Mutants of a nanobody designed against Novosphingobium gamma-glutamylcyclotransferase

Target, gamma-glutamylcyclotransferase from Novosphingobium: MTGVRGRLFFFYGTLTHEHDNPTSAAAMRLLEPIGHGAVRGELRVVAHGAGWYPVLTPRRQGGWVQGWLYSPRQGFDRRILAQFDRYEEADRRWPEYRRKRVNVRIGVRRVLAEAYIHARALHPGLKRVPSGDFSAFVARCGAKSFASGTGKGARR

Starting nanobody, numbered sequentially along the chain: DVQLVESGGGLVQPGGSLRLSCAASGDMSSLNIVGWYRQAPGKQRELVATIIGRRVIEYADSVKGRFTISRDNAKNTVYLQMNSLRPEDTAVYYCNAYRQLRGRPSKDYWGQGTLVTVSS

A model of the two together, with the target as the first chain:
Amino acid sequence: MTGVRGRLFFFYGTLTHEHDNPTSAAAMRLLEPIGHGAVRGELRVVAHGAGWYPVLTPRRQGGWVQGWLYSPRQGFDRRILAQFDRYEEADRRWPEYRRKRVNVRIGVRRVLAEAYIHARALHPGLKRVPSGDFSAFVARCGAKSFASGTGKGARR
Amino acid sequence: DVQLVESGGGLVQPGGSLRLSCAASGDMSSLNIVGWYRQAPGKQRELVATIIGRRVIEYADSVKGRFTISRDNAKNTVYLQMNSLRPEDTAVYYCNAYRQLRGRPSKDYWGQGTLVTVSS
């Protein structure tokens, strides 16, 4: 993997490449959706404002967290990557998320991709979603996702 | 459906070169991932090289610097240029593609394979 253009991204919230979040929309246009994939781990959700946002804890065994694999388009560079980190608040002193490489199962293959991973201790406000499917969770609960563009839910 | 047909395999001496081709039936641009795998006798199939989307290329460590994958969407073809061949590169080489289907499960497609023999 060579530079930021050789990096794949895995997003596991309700974010699609069609969402209308102005803060993230320009950066998301520099990512090409490749396909639906999964990461071995645990999905939890946090209520925030009028919606939910998801967190991923990778595991070696157990269930699967569903999401989408993305590949950078022409124009994707370190400035764009920093915008994702800033948007996810992963560049803060005590972040809720850290950007880490995870193994994504897509079709018959496993690929390494960057994902925003839960970086804090588990607490009762983190509700487990056994299916690993954030979109299905939101649909079943009748709640809105707080779209932020990358699978992280609402801002404050 | 997508059909994949490999060609270009054969017998080559160590240090030699071969170029494998994989012709796809239909629009190559709809294939979200393309790649080459190989399987030597008695071994598991392993990734050799892959193109993910338009720009991300990955190689197995054992072939980096010697092999180059490319795709030509106008010709509906994926290539593997193999240089500095070694006896351990002897295997059946398979073309693979992945397409994310709207409204139904995604699918991987495989060619029939082409044999590469590197005689020591």

All structures and effects on binding are computed estimates, not measurements.

1. The first mutant is I52L/G53F/R54Q/Y98F. In CDR2, Ile52 rests against target Leu8, Ile34 and Val111, Gly53 grazes target Glu32, Ile34 and Ser71, and the Arg54 backbone hydrogen-bonds to target Glu32. In CDR3, Tyr98 meets target Ile106 and Gly107. Relative to the starting design, these changes greatly weaken the predicted association, and they are dropped. No reliable complex emerges. A ring replacing glycine so near the target may cause crowding, but no change is isolated.

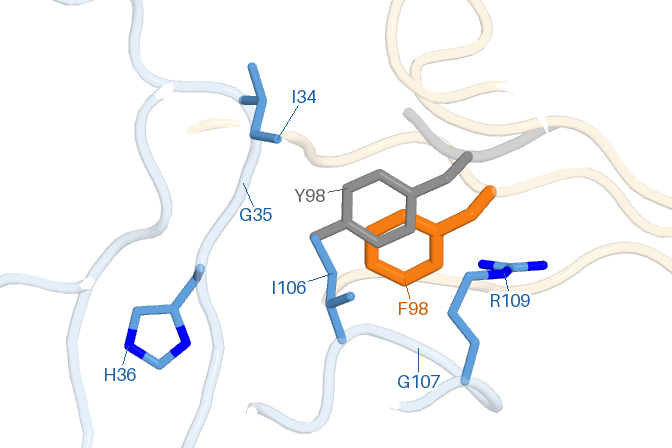
Y98F beside target Ile34, Ile106, Gly107 and Arg109, with the old side chain gray, the new one orange and target residues blue. Only one of the repeated predictions is pictured each time, with dashes for its possible hydrogen bonds; the text follows the consensus of the predictions, so the two can differ.

2. N32Y replaces a CDR1 asparagine that touches target Ile34 and hydrogen-bonds to its backbone. In this variant, the binder's predicted hold is weaker, so Asn32 stays. Tyrosine keeps the contact without the hydrogen bond. Binder Ile52 loses target Ile34, while Arg54 gains a salt bridge to target Glu32. The ring may be too bulky for this site.

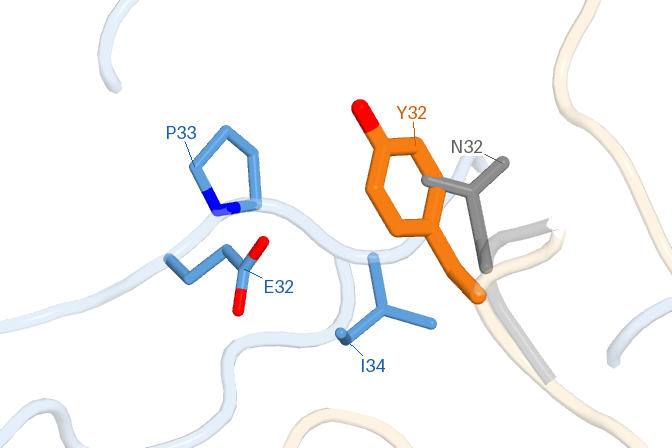
N32Y beside target Glu32, Pro33 and Ile34.

3. A97S adds a hydroxyl to a CDR3 residue with no persistent target contact. Predicted binding goes down, and Ala97 is kept. Serine does not engage the target either, so the contacts leave the loss unexplained.

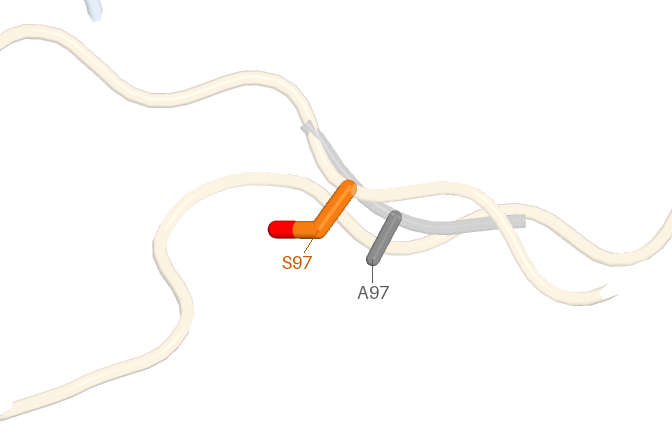
A97S, with no target residue near enough to be drawn.

4. V56A shortens a CDR2 side chain lying against target Gly6 and Leu8. Relative to the starting design, it strengthens the predicted association, and this mutant becomes the running best. Alanine retains only Leu8, binder Ile52 loses target Ile34, and Arg54 forms a salt bridge to target Glu32. The smaller residue may let the loop settle differently, but the salt bridge is an incomplete explanation because it also appears with N32Y.

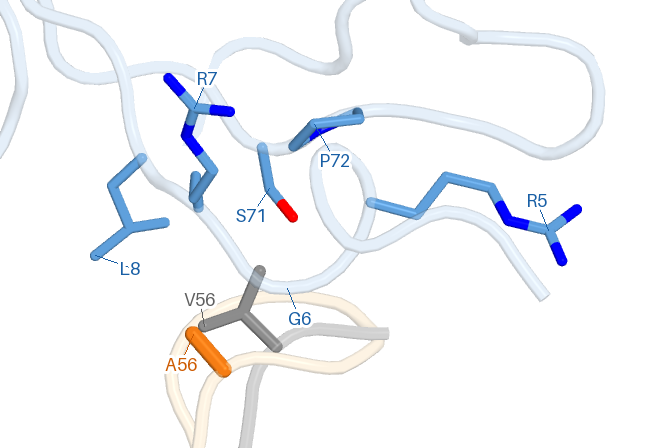
V56A beside target Gly6, Arg7 and Leu8.

5. I52M alters the CDR2 residue that now touches target Leu8 and Val111. In the I52M variant, the modelled hold is weaker, and the change is discarded. Methionine reaches the same partners, but binder Ala56 loses target Leu8. Arg54 trades its salt bridge for a backbone hydrogen bond to target Glu32, and Asn32 bonds to the target Ile34 backbone. A longer, flexible chain may fit this hydrophobic patch less well than a compact, branched one.

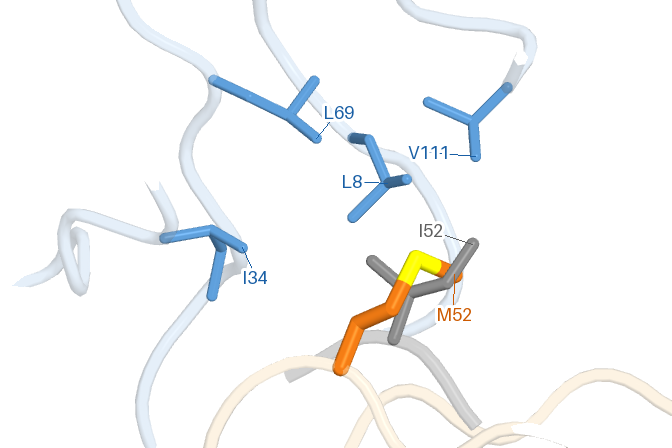
I52M beside target Leu8, Ile34 and Val111.

6. R55Q removes a positive CDR2 charge that sits against the likewise positive target Arg5. Predicted binding stays about level, and the running best stands. Glutamine touches Arg5 and hydrogen-bonds to it, so relieving the charge repulsion is apparently not enough.

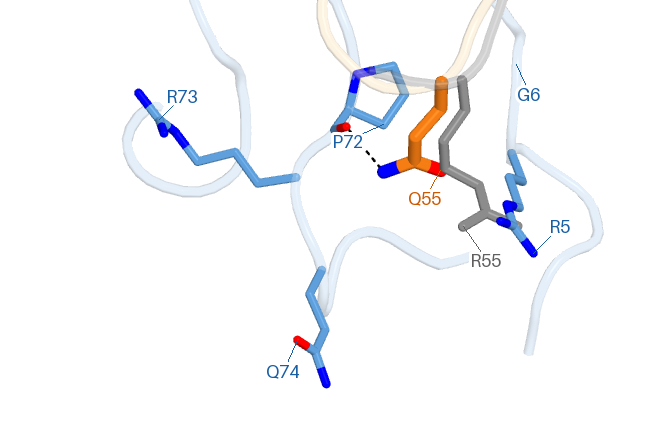
R55Q beside target Arg5, Pro72, Arg73 and Gln74.

7. R55Y puts an aromatic ring in place of the same arginine next to target Arg5. Relative to the running best, it strengthens the predicted association and is carried forward with V56A. Tyrosine lies against target Arg5, Pro72 and Arg73 and hydrogen-bonds to the Gln74 backbone. Aromatic faces pair well with arginine and proline, and this broader contact probably supplies what glutamine lacks.

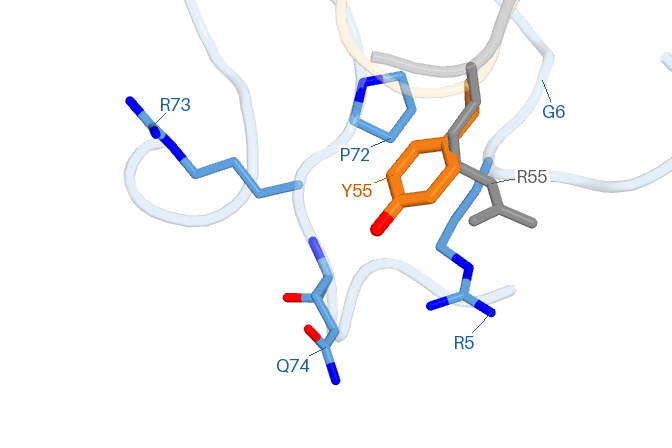
R55Y beside target Arg5, Pro72, Arg73 and Gln74.

8. The next mutant is I33Q/G53R/Y55N/Q100R. In CDR1, Ile33 contacts target Ile34, Ile106 and Arg109. Gly53 skims target Ile34 and Ser71, and Tyr55 covers target Arg5, Pro72 and Arg73. In CDR3, Gln100 touches target Gly35 and Trp68 and bonds to the His36 backbone. In this variant, the predicted hold is far weaker, and nothing is retained. No dependable binding arrangement is found. Lost hydrophobic and aromatic contact, or crowding at position 53, could each contribute.

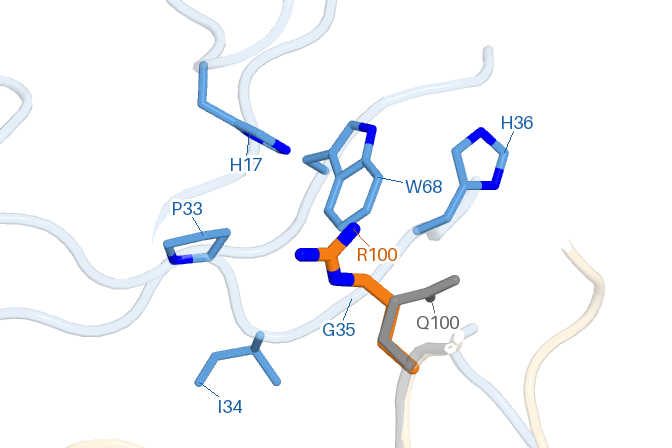
Q100R, with the mutant laid onto the earlier design's pose, beside target Pro33, Gly35, His36 and Trp68.

9. Q100R alone replaces the glutamine that meets target Gly35, Trp68 and the His36 backbone. Predicted binding goes down, so Gln100 remains. Arginine spreads across target Pro33, Ile34, Gly35 and Trp68 and bonds to the Pro33 backbone instead, while binder Asp108 gains contact with target Gly107. In this background, the wider contact seemingly fails to offset the lost His36 bond.

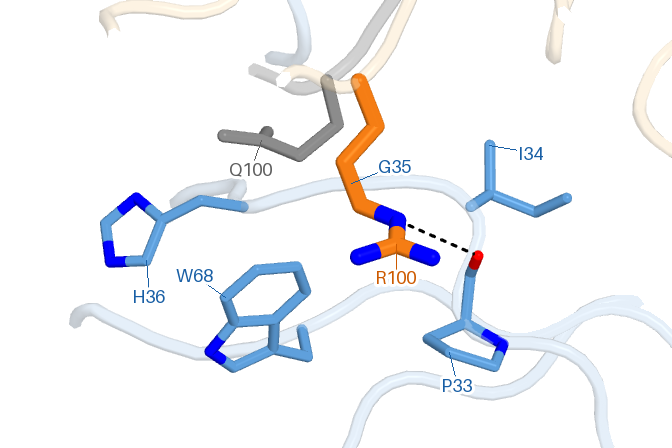
Q100R beside target Pro33, Ile34, Gly35, His36 and Trp68.

10. A56V/R99Q/Q100R/P105D changes Ala56, which touches target Leu8, and Gln100, which meets target Gly35, His36 and Trp68. Arg99 and Pro105 in CDR3 have no lasting target contacts. Relative to the running best, the combination strengthens the predicted association and is adopted whole. Val56 regains target Gly6, Ile52 regains target Ile34, and Arg100 spans target Pro33 to Gly35 and Trp68. Gln99 and Asp105 stay off the target, but the unchanged binder Arg104 now touches target His36 and forms a salt bridge to Glu18.

Earlier single mutants favor alanine at 56 and glutamine at 100, so context evidently matters. The changes at 99 and 105 may reposition CDR3, although neither is tested alone.

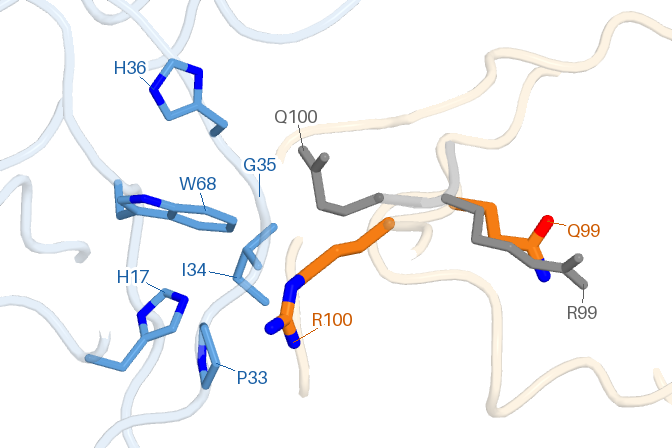
Q100R and R99Q near target Pro33, Ile34, Gly35, His36 and Trp68.

11. N32Q lengthens the CDR1 amide, which now touches target Ile34 without a hydrogen bond. In the N32Q variant, the predicted hold is essentially unchanged, and Asn32 is kept. Glutamine makes the same contact, though binder Arg100 loses target Ile34. The site seems to accept a modest extension more readily than a ring.

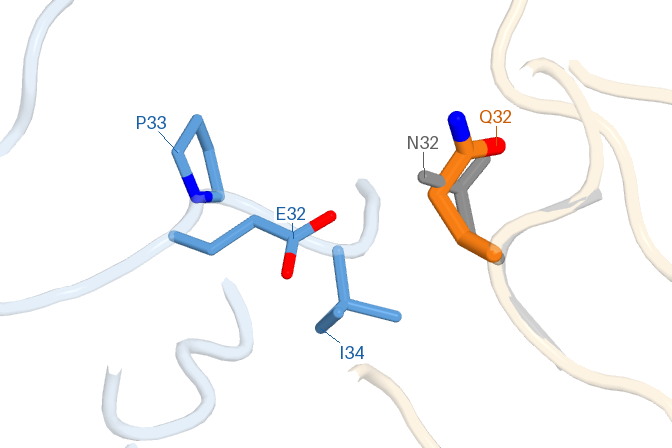
N32Q beside target Glu32, Pro33 and Ile34.

12. I52V trims the residue resting against target Leu8, Ile34 and Val111. Predicted binding stays roughly where it is, so Ile52 remains. Valine keeps Leu8 and Ile34 but no longer reaches Val111. Together with I52M, this suggests that a compact, branched shape matters more than reach.

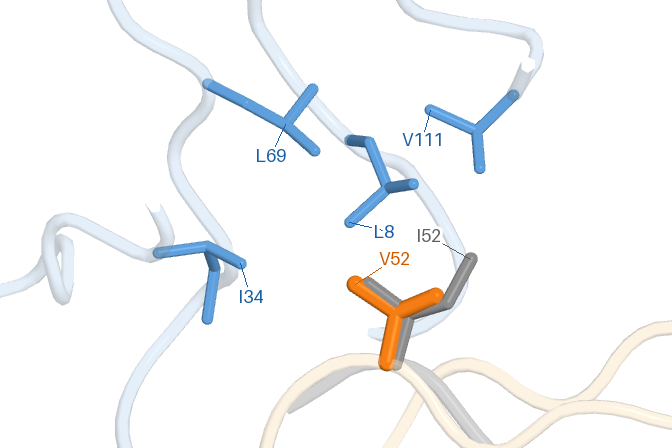
I52V beside target Leu8, Ile34 and Val111.

13. V56T/E58L/Y98F/Q99E alters Val56, against target Gly6 and Leu8, and Tyr98, against target Gly35, Ile106, Gly107 and Arg109. Glu58 in CDR2 and Gln99 make no regular target contact. Relative to the running best, the predicted association barely moves, and the set is not adopted. Thr56 keeps Leu8 and bonds to the Gly6 backbone, Phe98 keeps the tyrosine's partners, and Leu58 and Glu99 remain unengaged. Binder Asn32 and Tyr55 gain hydrogen bonds to the target backbone, while Arg100 loses target Ile34. The Tyr98 hydroxyl looks dispensable, though opposing effects could cancel.

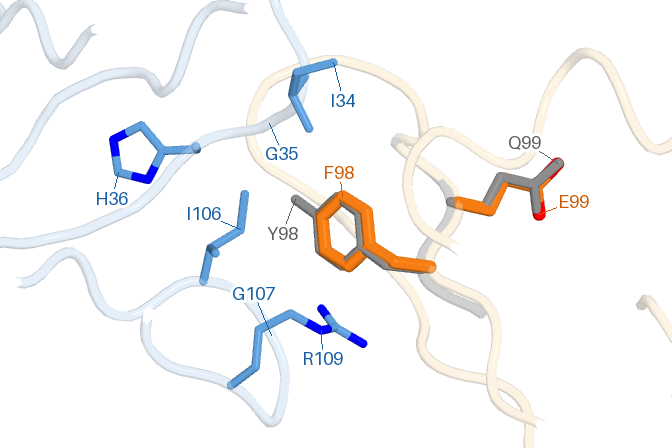
Y98F and Q99E near target Gly35, Ile106, Gly107 and Arg109.

14. R100P replaces the CDR3 arginine lying along target Pro33, Ile34, Gly35 and Trp68. In the R100P variant, the predicted hold is much weaker, and Arg100 stays. Proline touches only target Gly35 and Ile106, and the binder shifts position. Binder Ile33 loses target Arg109, Tyr98 loses target Gly35, and Arg104 gives up its salt bridge to target Glu18. New polar contacts from binder Asn32, Tyr37 and Arg102 do not compensate. Proline's short reach and constrained backbone probably disrupt the loop's fit.

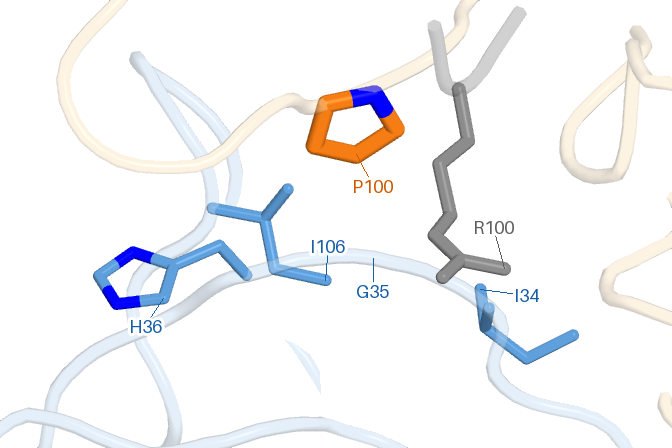
R100P, with the old binder laid onto the new pose, beside target Ile34, Gly35, His36 and Ile106.

15. Y55R/Q99R/R100Q/R104P restores three starting residues and introduces a proline. Beforehand, Tyr55 covers target Arg5 and Pro72 to Gln74, Gln99 is unengaged, and Arg100 spans target Pro33 to Gly35 and Trp68. Arg104 touches target His36 and forms salt bridges to Glu18 and Asp133. Predicted binding goes down, and the running best is kept. Arg55 bonds to target Gln74 but again brings positive charge near Arg5. Gln100 recovers the target His36 backbone bond, and Pro104 keeps only His36. Losing the ring and the salt bridges plausibly accounts for the decline, in unknown shares.

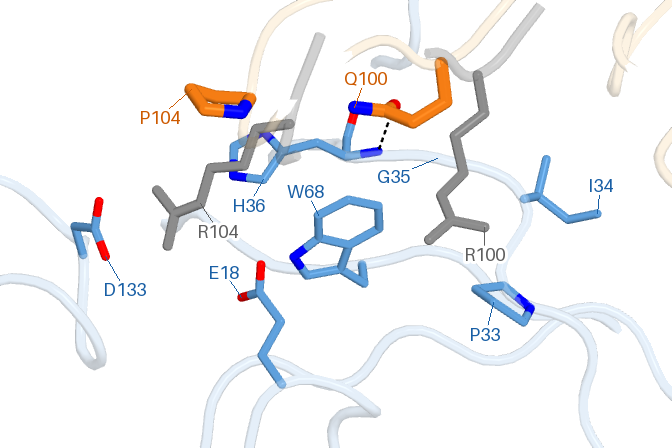
R100Q and R104P beside target Glu18, Gly35, His36, Trp68 and Asp133.

16. Y55F removes the hydroxyl from the ring lying against target Arg5, Pro72, Arg73 and Gln74. Relative to the running best, it leaves the predicted association about the same, and Tyr55 is retained. Phenylalanine keeps all these contacts, which points to the ring as the useful feature.

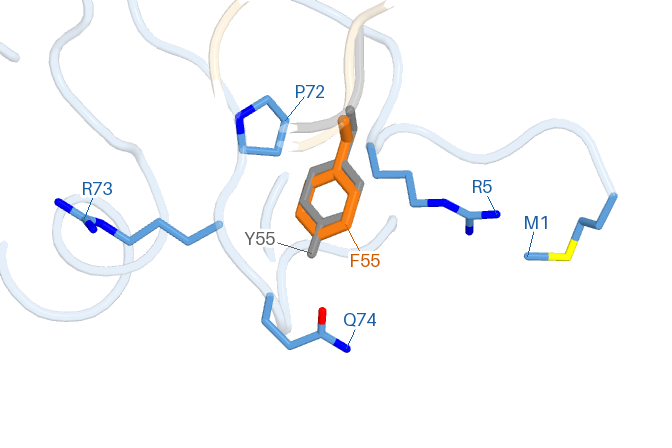
Y55F beside target Arg5, Pro72, Arg73 and Gln74.

The best design overall is mutant 10, which differs from the start by R55Y/R99Q/Q100R/P105D. Its interface is modelled with confidence, and its predicted binding is far stronger than that of the starting nanobody.

Final sequence: DVQLVESGGGLVQPGGSLRLSCAASGDMSSLNIVGWYRQAPGKQRELVATIIGRYVIEYADSVKGRFTISRDNAKNTVYLQMNSLRPEDTAVYYCNAYQRLRGRDSKDYWGQGTLVTVSS

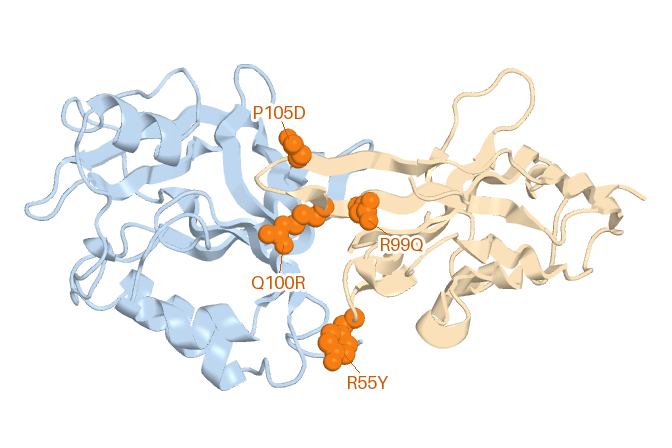
The whole final complex, with the target pale blue, the binder pale orange and the side chains that differ from the start as orange spheres.

For this target, the predictions favor an aromatic ring at binder position 55, against target Arg5 and Pro72 to Gln74. They favor isoleucine or valine at 52 for the patch around target Leu8 and Ile34, a small residue at 56 and an amide at 32. Binder Ile33 and a ring at 98 cover target Ile106 and Arg109, while Asn96 and Asp108 give Arg109 a hydrogen bond and a salt bridge, although none of these four is tested alone. Position 100 suits a long polar side chain along target Gly35 and Trp68, with arginine favored only in combination with A56V/R99Q/P105D. In that setting, binder Arg104 pairs with the acidic target residues Glu18 and Asp133.

The predictions argue most strongly against proline at 100, and also against tyrosine at 32, methionine at 52 and serine at 97. Large residues in place of Gly53 are suspect, since both mutants carrying one lose a reliable complex, but other changes accompany them.